The target was the carboxyl transferase beta subunit of acetyl-CoA carboxylase from Leptospiraceae, or possibly one domain of it. The site combined a helical face, from Pro71 to Gln82, with two strands.

Target sequence: MSEELAGNKSKFIRVWKQIDGEEIKKQLLYIDDLYGTCGNCKKLGLNYIKDKKCPECGTHFKYLATKITNPAEVGKILARIQKENLDLTLIEREDYERANARDAVKDLFKS

Starting nanobody: QVQLVESGGGLVQPGRSLRLSCAASGYPISDFSMAWYRQAPGKQRELVASITDDGSTNYADSVKGRFTISRDNGKNTVYLQMNSLKPEDTAVYYCNVQNLVYWGQGTQVTVSS

Co-folded model of the target and the binder:
Amino acid sequence: MSEELAGNKSKFIRVWKQIDGEEIKKQLLYIDDLYGTCGNCKKLGLNYIKDKKCPECGTHFKYLATKITNPAEVGKILARIQKENLDLTLIEREDYERANARDAVKDLFKS
Amino acid sequence: QVQLVESGGGLVQPGRSLRLSCAASGYPISDFSMAWYRQAPGKQRELVASITDDGSTNYADSVKGRFTISRDNGKNTVYLQMNSLKPEDTAVYYCNVQNLVYWGQGTQVTVSS
């Protein structure tokens, strides 16, 4: 049994395994706090409050990937999303990168 | 880092009540809008109820008047009081912080004769 099977030890690992890296990749904005970079074309300086889509490549943003892990700072981003009534979902960047890397490995073994 | 643990589910007869709890750790829920979702076999996960940081609530039409979402920030916990349960309420119930991708493991509610 892996260490993540105990009750409160069922950390995000089991739940976030439902994270579909390919789905997220199609609609992704990498952010710091307010500004970010299009996950598709890498255009810089996008603001998730006002830039609903990338002006360069047309990608519609649904997911924000942040390196911020401090709960208070994550809470500030969430509060901003909620108060502006934005249809956005926040994910920790490391979790997205692990899911994306897992999908890439699977593709290598398909041939 | 963020953990949400749902509890309080079980097997009950139609017309009975259950109270679900969602204990949060890693984040104080006082700052966040919280929600309950449910997923029945073969169906998509649906929003059941939400509660903002200042206490405003919203409910799916199918549960209005029967279910009540509440929060106790001192216990870092959100509740779902489910009255007048119907077989159609049978599902795994999940809580989450709204606009965040992470979910708890859920608690099973089965309403059957």

All structures and binding effects here were model predictions, and experiments might show something different. Numbering was sequential along each chain, with no antibody scheme. Each candidate carried changes to the nanobody and was compared with the reference, the best design up to that point.

## Candidate 1

Ser33 to Ile in CDR1 came with Val101 to Thr and Tyr102 to Trp in CDR3. Ser33 had hydrogen-bonded to target Gln82, Val101 had paired backbones with Leu90, and Tyr102 had bonded to Glu92 and Asp95. The candidate was predicted to bind more weakly. No reliable pose emerged, though losing the serine and tyrosine hydroxyls may have mattered.

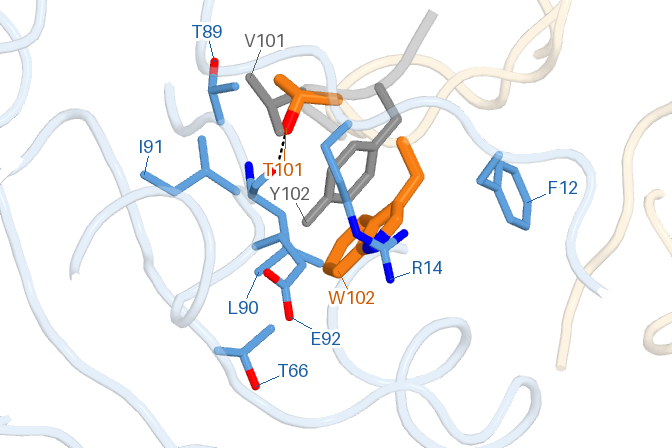
Val101 to Thr and Tyr102 to Trp near target Leu90 and Glu92, with old side chains gray, new ones orange and target residues blue. Here and below, any dashes link polar atoms that lie close in one sampled model; some don't hold up in repeat predictions, and the text doesn't count them.

## Candidate 2

Next came Gln98 to Ile, Asn99 to Gly and Val101 to Ala, all in CDR3. Gln98's backbone had bonded to target Gln82, Asn99 had touched Ile81, Leu88 and Leu90, and Val101 had rested on Thr89 and Ile91. A weaker binder was expected. The model could not place it confidently; trimming two contacting side chains perhaps left the loop unsupported.

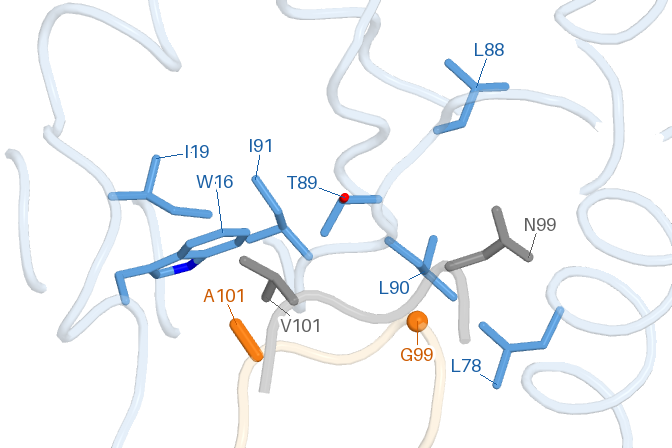
Asn99 to Gly and Val101 to Ala beside target Leu88 through Ile91.

## Candidate 3

Ser33 to Arg and Gln98 to Met altered two partners of target Gln82, while Val101 to Gly removed the side chain lying on Thr89 and Ile91. This candidate was predicted to bind more tightly and became the reference.

In a shifted pose, Arg33 bonded to target Gln82 and Asn85, and Met98 kept the backbone bond to Gln82. Gly101 now paired with the backbones of both Val15 and Leu90, and the binder's Tyr102 gained packing on Ile91 and Glu92. Glycine plausibly let the loop settle closer, although no change was tested alone.

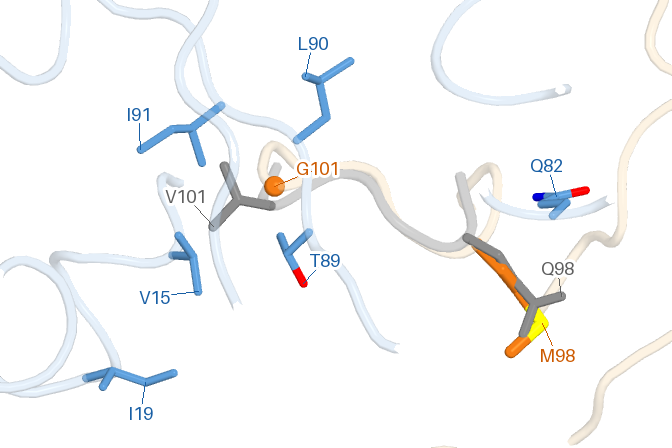
Val101 to Gly and Gln98 to Met with target Val15, Gln82 and Leu90.

## Candidate 4

Arg33 to Ile, Asn99 to Gly and Gly101 to Leu replaced residues that had bonded to target Gln82, Leu88 and Val15, respectively. By the model, binding was far less likely. There was no dependable pose, but leucine may have crowded the close backbone approach while Asn99's anchoring side chain was lost.

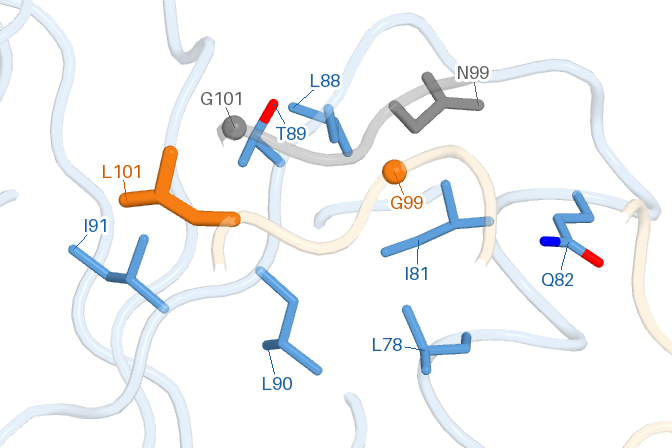
Gly101 to Leu and Asn99 to Gly near target Ile81, Leu88 and Leu90.

## Candidate 5

Phe32 to Asp and Arg33 to Asn both fell in CDR1. Phe32 had covered target Gly75, Leu78, Ala79 and Gln82, with Arg33 reaching Asn85. The result was expected to be a much weaker binder. Its placement was uncertain, but a carboxylate on that largely nonpolar helix face would probably be costly.

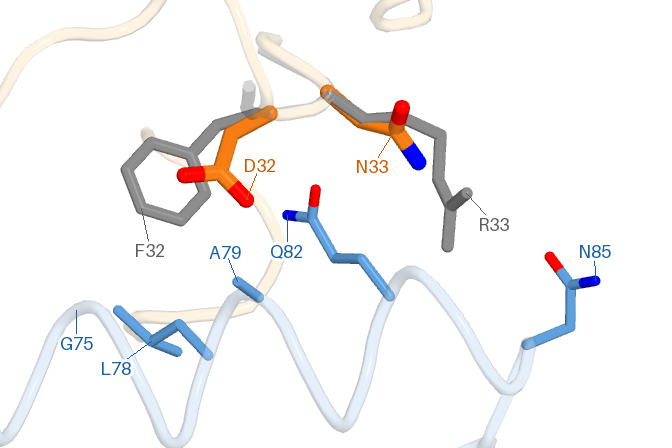
Phe32 to Asp and Arg33 to Asn, overlaid on the reference pose near target Leu78 and Gln82.

## Candidate 6

Asn99 to Leu was paired with Tyr102 to Leu. Asn99 had bonded to the target's Leu88 backbone, and Tyr102 had lain among Phe12, Arg14, Trp16, Ile91 and Glu92. Predicted binding weakened sharply, with no trustworthy pose. Leucine's side chain cannot hydrogen-bond, which probably counted against it at both positions.

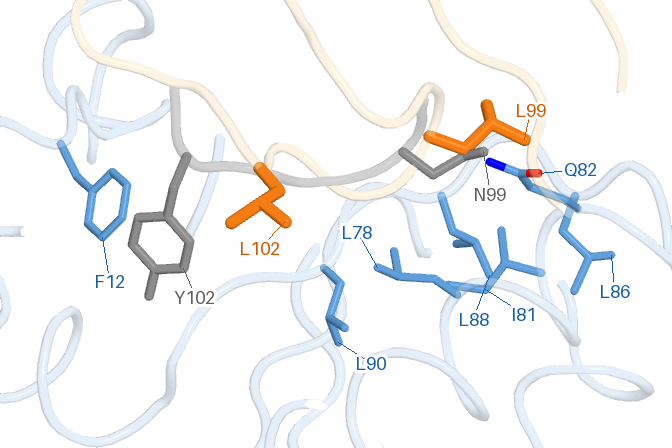
Asn99 to Leu and Tyr102 to Leu, overlaid on the reference pose near target Phe12 and Leu88.

## Candidate 7

Phe32 to Leu changed the residue covering the target helix around Leu78, and Asp53 to Pro changed a CDR2 residue without lasting target contact. The model rated this candidate more likely to bind, so both changes were kept.

Leu32 packed on target Leu78 and Ala79, while Pro53 also made no lasting contact. The binder's Gln1 gained bonds to Thr69 and Glu92, and its Tyr27 reached Lys76. A smaller hydrophobe may have seated CDR1 better, or proline may have stiffened CDR2.

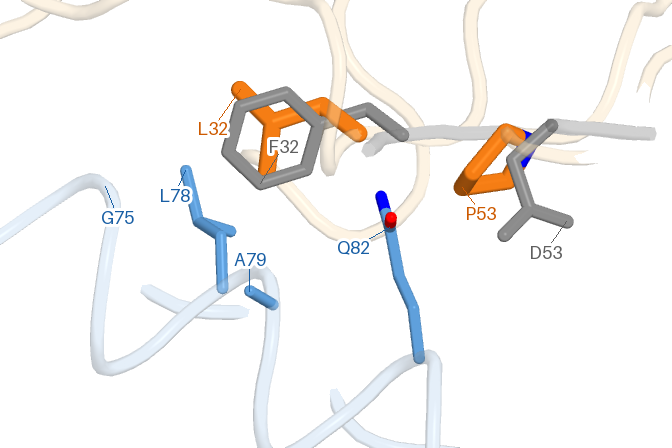
Phe32 to Leu and Asp53 to Pro, with target Leu78 and Ala79.

## Candidate 8

Arg33 to Leu accompanied Val97 to Asp in CDR3. In the current reference, Arg33 had held target Gln82 only through its own backbone, and Val97 had packed on Leu78. Much weaker binding was predicted. No convincing complex formed, and a charge beside Leu78 was one plausible cause.

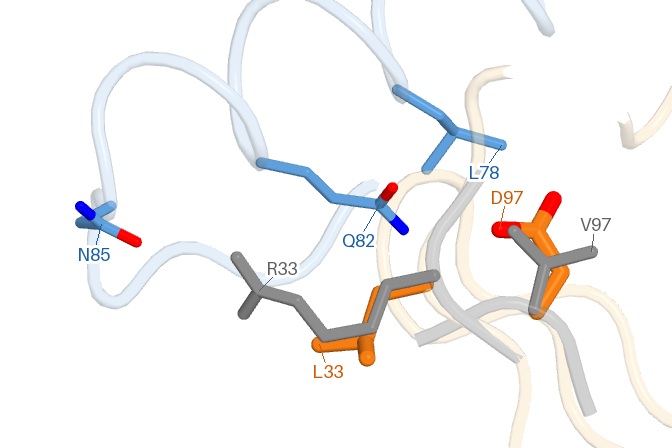
Arg33 to Leu and Val97 to Asp, overlaid on the reference pose near target Leu78 and Gln82.

## Candidate 9

Val97 to Asn and Met98 to Leu altered a contact with target Leu78 and a backbone bond to Gln82. This pair was far less likely to bind, by the model. With the pose unresolved, I could only suspect that a polar group suited Leu78 poorly even without a charge.

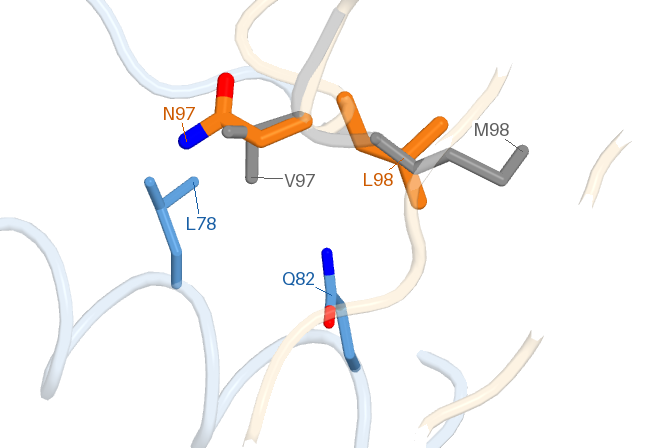
Met98 to Leu and Val97 to Asn, overlaid on the reference pose near target Leu78 and Gln82.

## Candidate 10

Leu32 to Val shortened the side chain on target Leu78 and Ala79. Asn99 to Phe replaced an amide that had bonded to the Leu86 and Leu88 backbones. A far weaker binder was expected, and no pose was reliable. A phenyl ring could not have supplied those bonds.

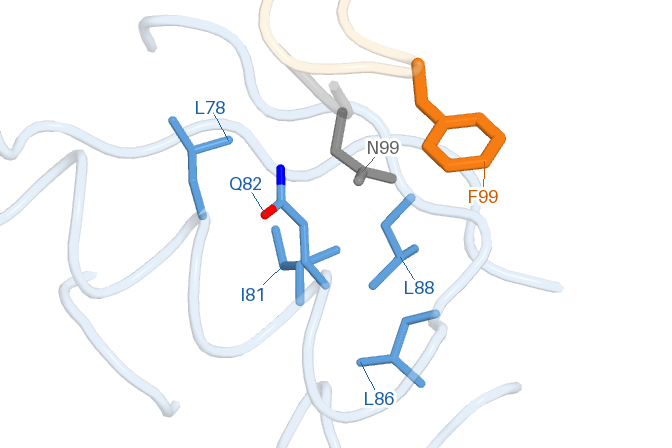
Asn99 to Phe, overlaid on the reference pose near target Leu86 and Leu88.

## Candidate 11

Val97 to Ile enlarged the residue on target Leu78, and Gly101 to Tyr put a ring where the backbone had paired with Val15 and Leu90. The candidate was predicted to bind more weakly.

The pose shifted, and Ile97 only grazed the helix. Tyr101 packed on target Ile19, Tyr63, Thr89 and Ile91 and kept the Leu90 pairing, but lost Val15; the binder's Gln1 also lost its bonds. Extra packing apparently did not repay those losses.

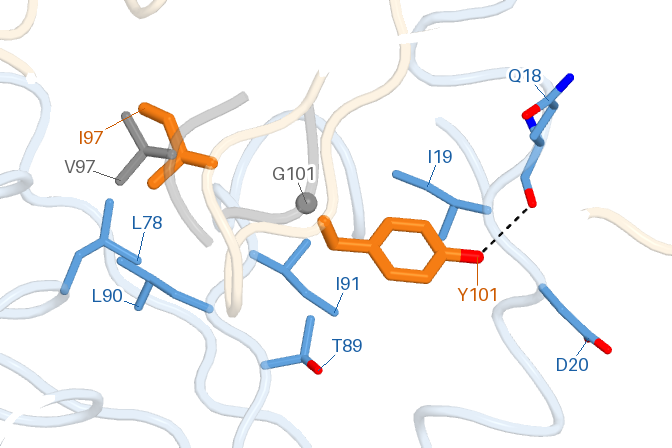
Gly101 to Tyr and Val97 to Ile with target Ile19, Leu78 and Ile91.

## Candidate 12

Tyr27 to Phe in CDR1 came with Leu100 to Trp in CDR3. Tyr27 had lain on target Ala72, Gly75 and Lys76, and Leu100 on Leu78. This was expected to be a stronger binder, and it took over as the reference.

Phe27 sat on target Pro71, while Trp100 spread across Val74, Leu78, Leu90 and Glu92. The indole, bridging helix and strand, seemed the likelier contributor, though it was not isolated. The binder's Val97 eased off Leu78, and its Gln1 lost Thr69.

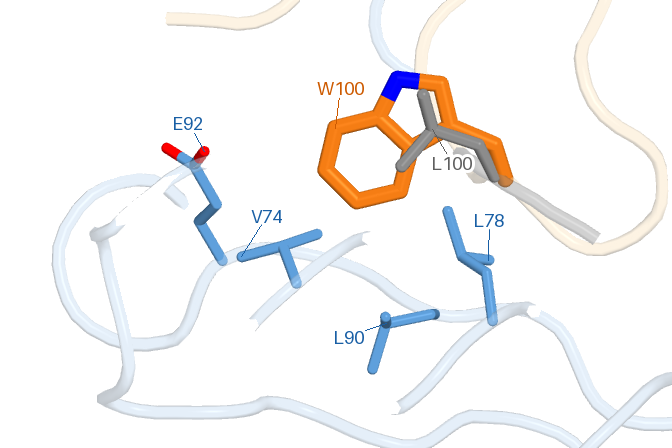
Leu100 to Trp among target Val74, Leu78, Leu90 and Glu92.

## Candidate 13

The changes were Val97 to Ile, Asn99 to Gln and Gly101 to Thr. Val97 had only brushed the target helix, Asn99 had packed on Ile81 while bonding to nearby backbone, and Gly101 had paired with Val15 and Leu90. The model made binding much less likely.

Ile97 reached target Leu78, and Gln99 kept the hydrogen bonds but left Ile81. Thr101 gained Thr89, Ile91 and a further bond to Leu90, yet lost Val15. Those losses may have mattered, but the contacts hardly explained so large a drop.

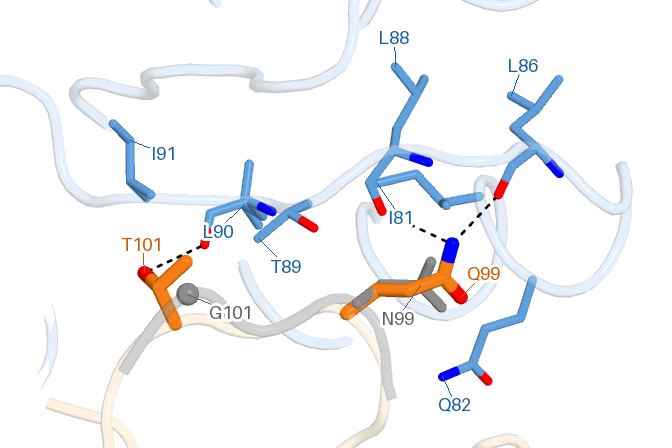
Asn99 to Gln and Gly101 to Thr near target Ile81 and Leu90.

## Candidate 14

Arg33 to Val and Asn99 to Trp replaced the binder's links to target Gln82 and to the Leu86 and Leu88 backbones. The candidate was predicted to bind far more weakly. Lacking a credible pose, I could only infer that an indole was too bulky for asparagine's niche.

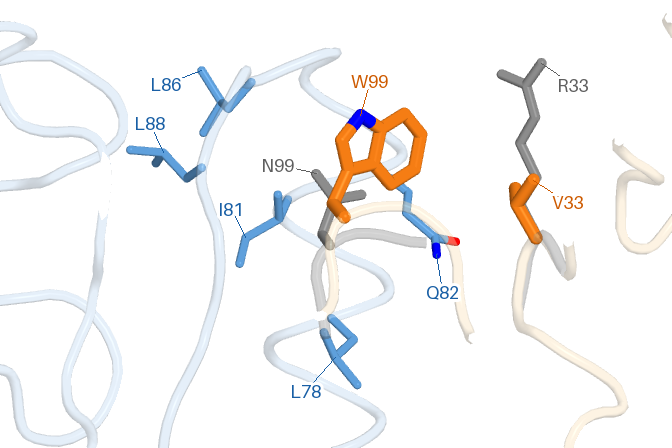
Asn99 to Trp and Arg33 to Val, overlaid on the reference pose near target Gln82 and Leu88.

## Candidate 15

Leu32 to Pro altered the contact with target Leu78 and Ala79, and Asn99 to Tyr the one beside Ile81. The expectation was a much weaker binder, with no settled pose. Proline may have distorted CDR1, and tyrosine's distant hydroxyl probably could not stand in for a short amide.

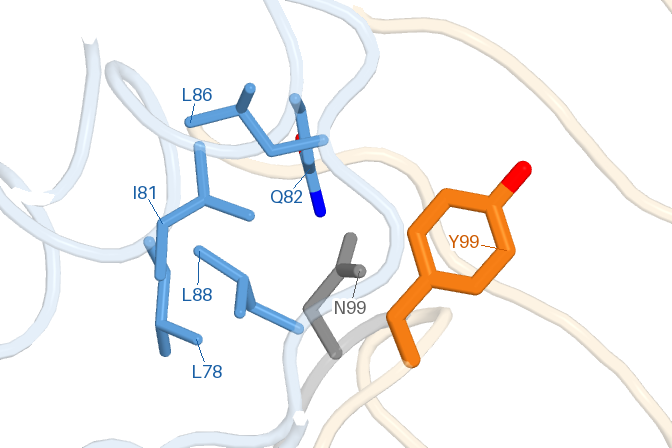
Asn99 to Tyr, overlaid on the reference pose near target Ile81 and Leu88.

## Candidate 16

Val97 to Phe, Gly101 to Ala and Tyr102 to Gly were combined. Val97 had skimmed target Leu78, Gly101 had paired with Val15 and Leu90, and Tyr102 had contacted Phe12, Arg14, Trp16, Ile91, Glu92 and Asp95. Binding became far less likely, by the model.

Phe97 packed on target Leu78, but Ala101 lost Val15 and Gly102 held nothing steadily. The binder's Trp103 also lost its backbone pairing with Ile13. Removing the tyrosine probably loosened this whole stretch.

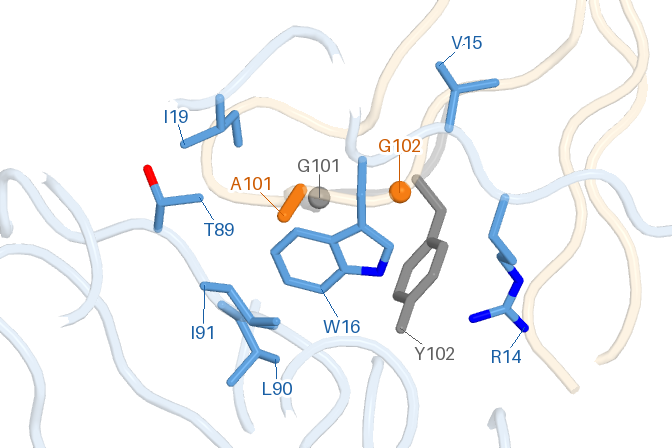
Gly101 to Ala and Tyr102 to Gly near target Arg14, Val15 and Ile91.

## Candidate 17

Phe27 to Leu changed the residue on target Pro71, Gly101 to Pro the one paired with Val15 and Leu90, and Tyr102 to Thr the ring among Phe12, Trp16 and Ile91. Weaker binding was predicted.

Leu27 stayed on target Pro71, but Thr102 made only glancing contacts and the binder's Trp100 left Glu92. Pro101 touched Thr89 and lost both pairings, probably in part because proline has no backbone NH.

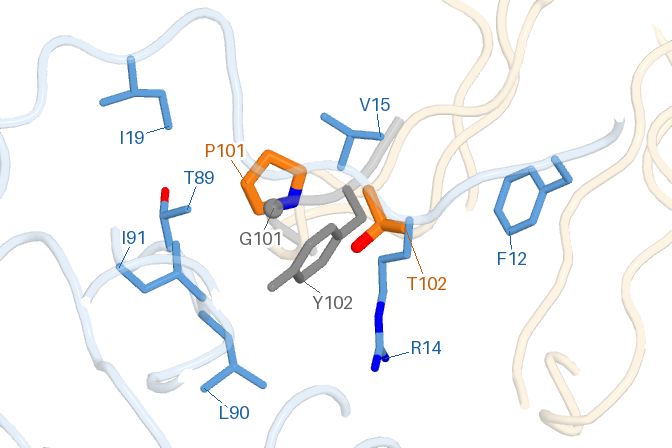
Tyr102 to Thr and Gly101 to Pro near target Phe12, Val15 and Leu90.

## The best design and what the site favored

Candidate 12 was the best overall, with a confidently modelled interface, and was predicted to bind far more tightly than the start. It carried Tyr27 to Phe, Phe32 to Leu, Ser33 to Arg, Asp53 to Pro, Gln98 to Met, Leu100 to Trp and Val101 to Gly.

Final nanobody: QVQLVESGGGLVQPGRSLRLSCAASGFPISDLRMAWYRQAPGKQRELVASITPDGSTNYADSVKGRFTISRDNGKNTVYLQMNSLKPEDTAVYYCNVMNWGYWGQGTQVTVSS

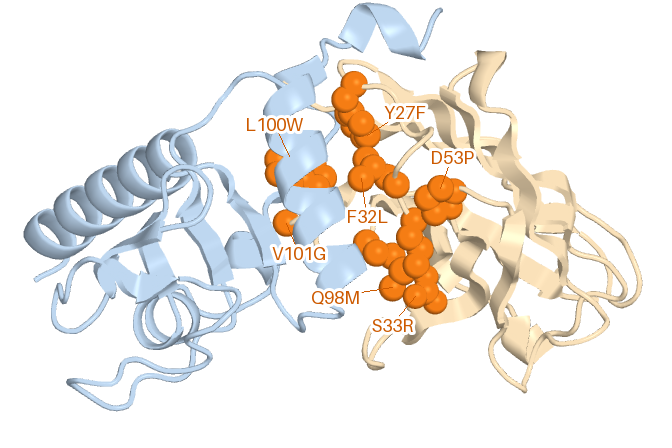
The final complex, with the target pale blue, the binder pale orange and changed side chains as orange spheres.

The predictions favored a CDR3 that paired its backbone with the target. Asn99 offered a short amide to target Leu86 and Leu88, Trp100 a broad nonpolar surface between helix and strand, and Gly101 room to reach both Val15 and Leu90. Tyr102 supplied a ring for packing and a hydroxyl for bonding. On the target helix, the model preferred the binder's hydrophobic Phe27 and Leu32, with the backbones of Arg33 and Met98 holding Gln82.

Since changes always came in groups, the warnings were inferences. The predictions argued against replacing Asn99 or Tyr102, restoring a side chain at 101, using an aliphatic residue at 33, or putting polar groups at 32 or 97, beside target Leu78.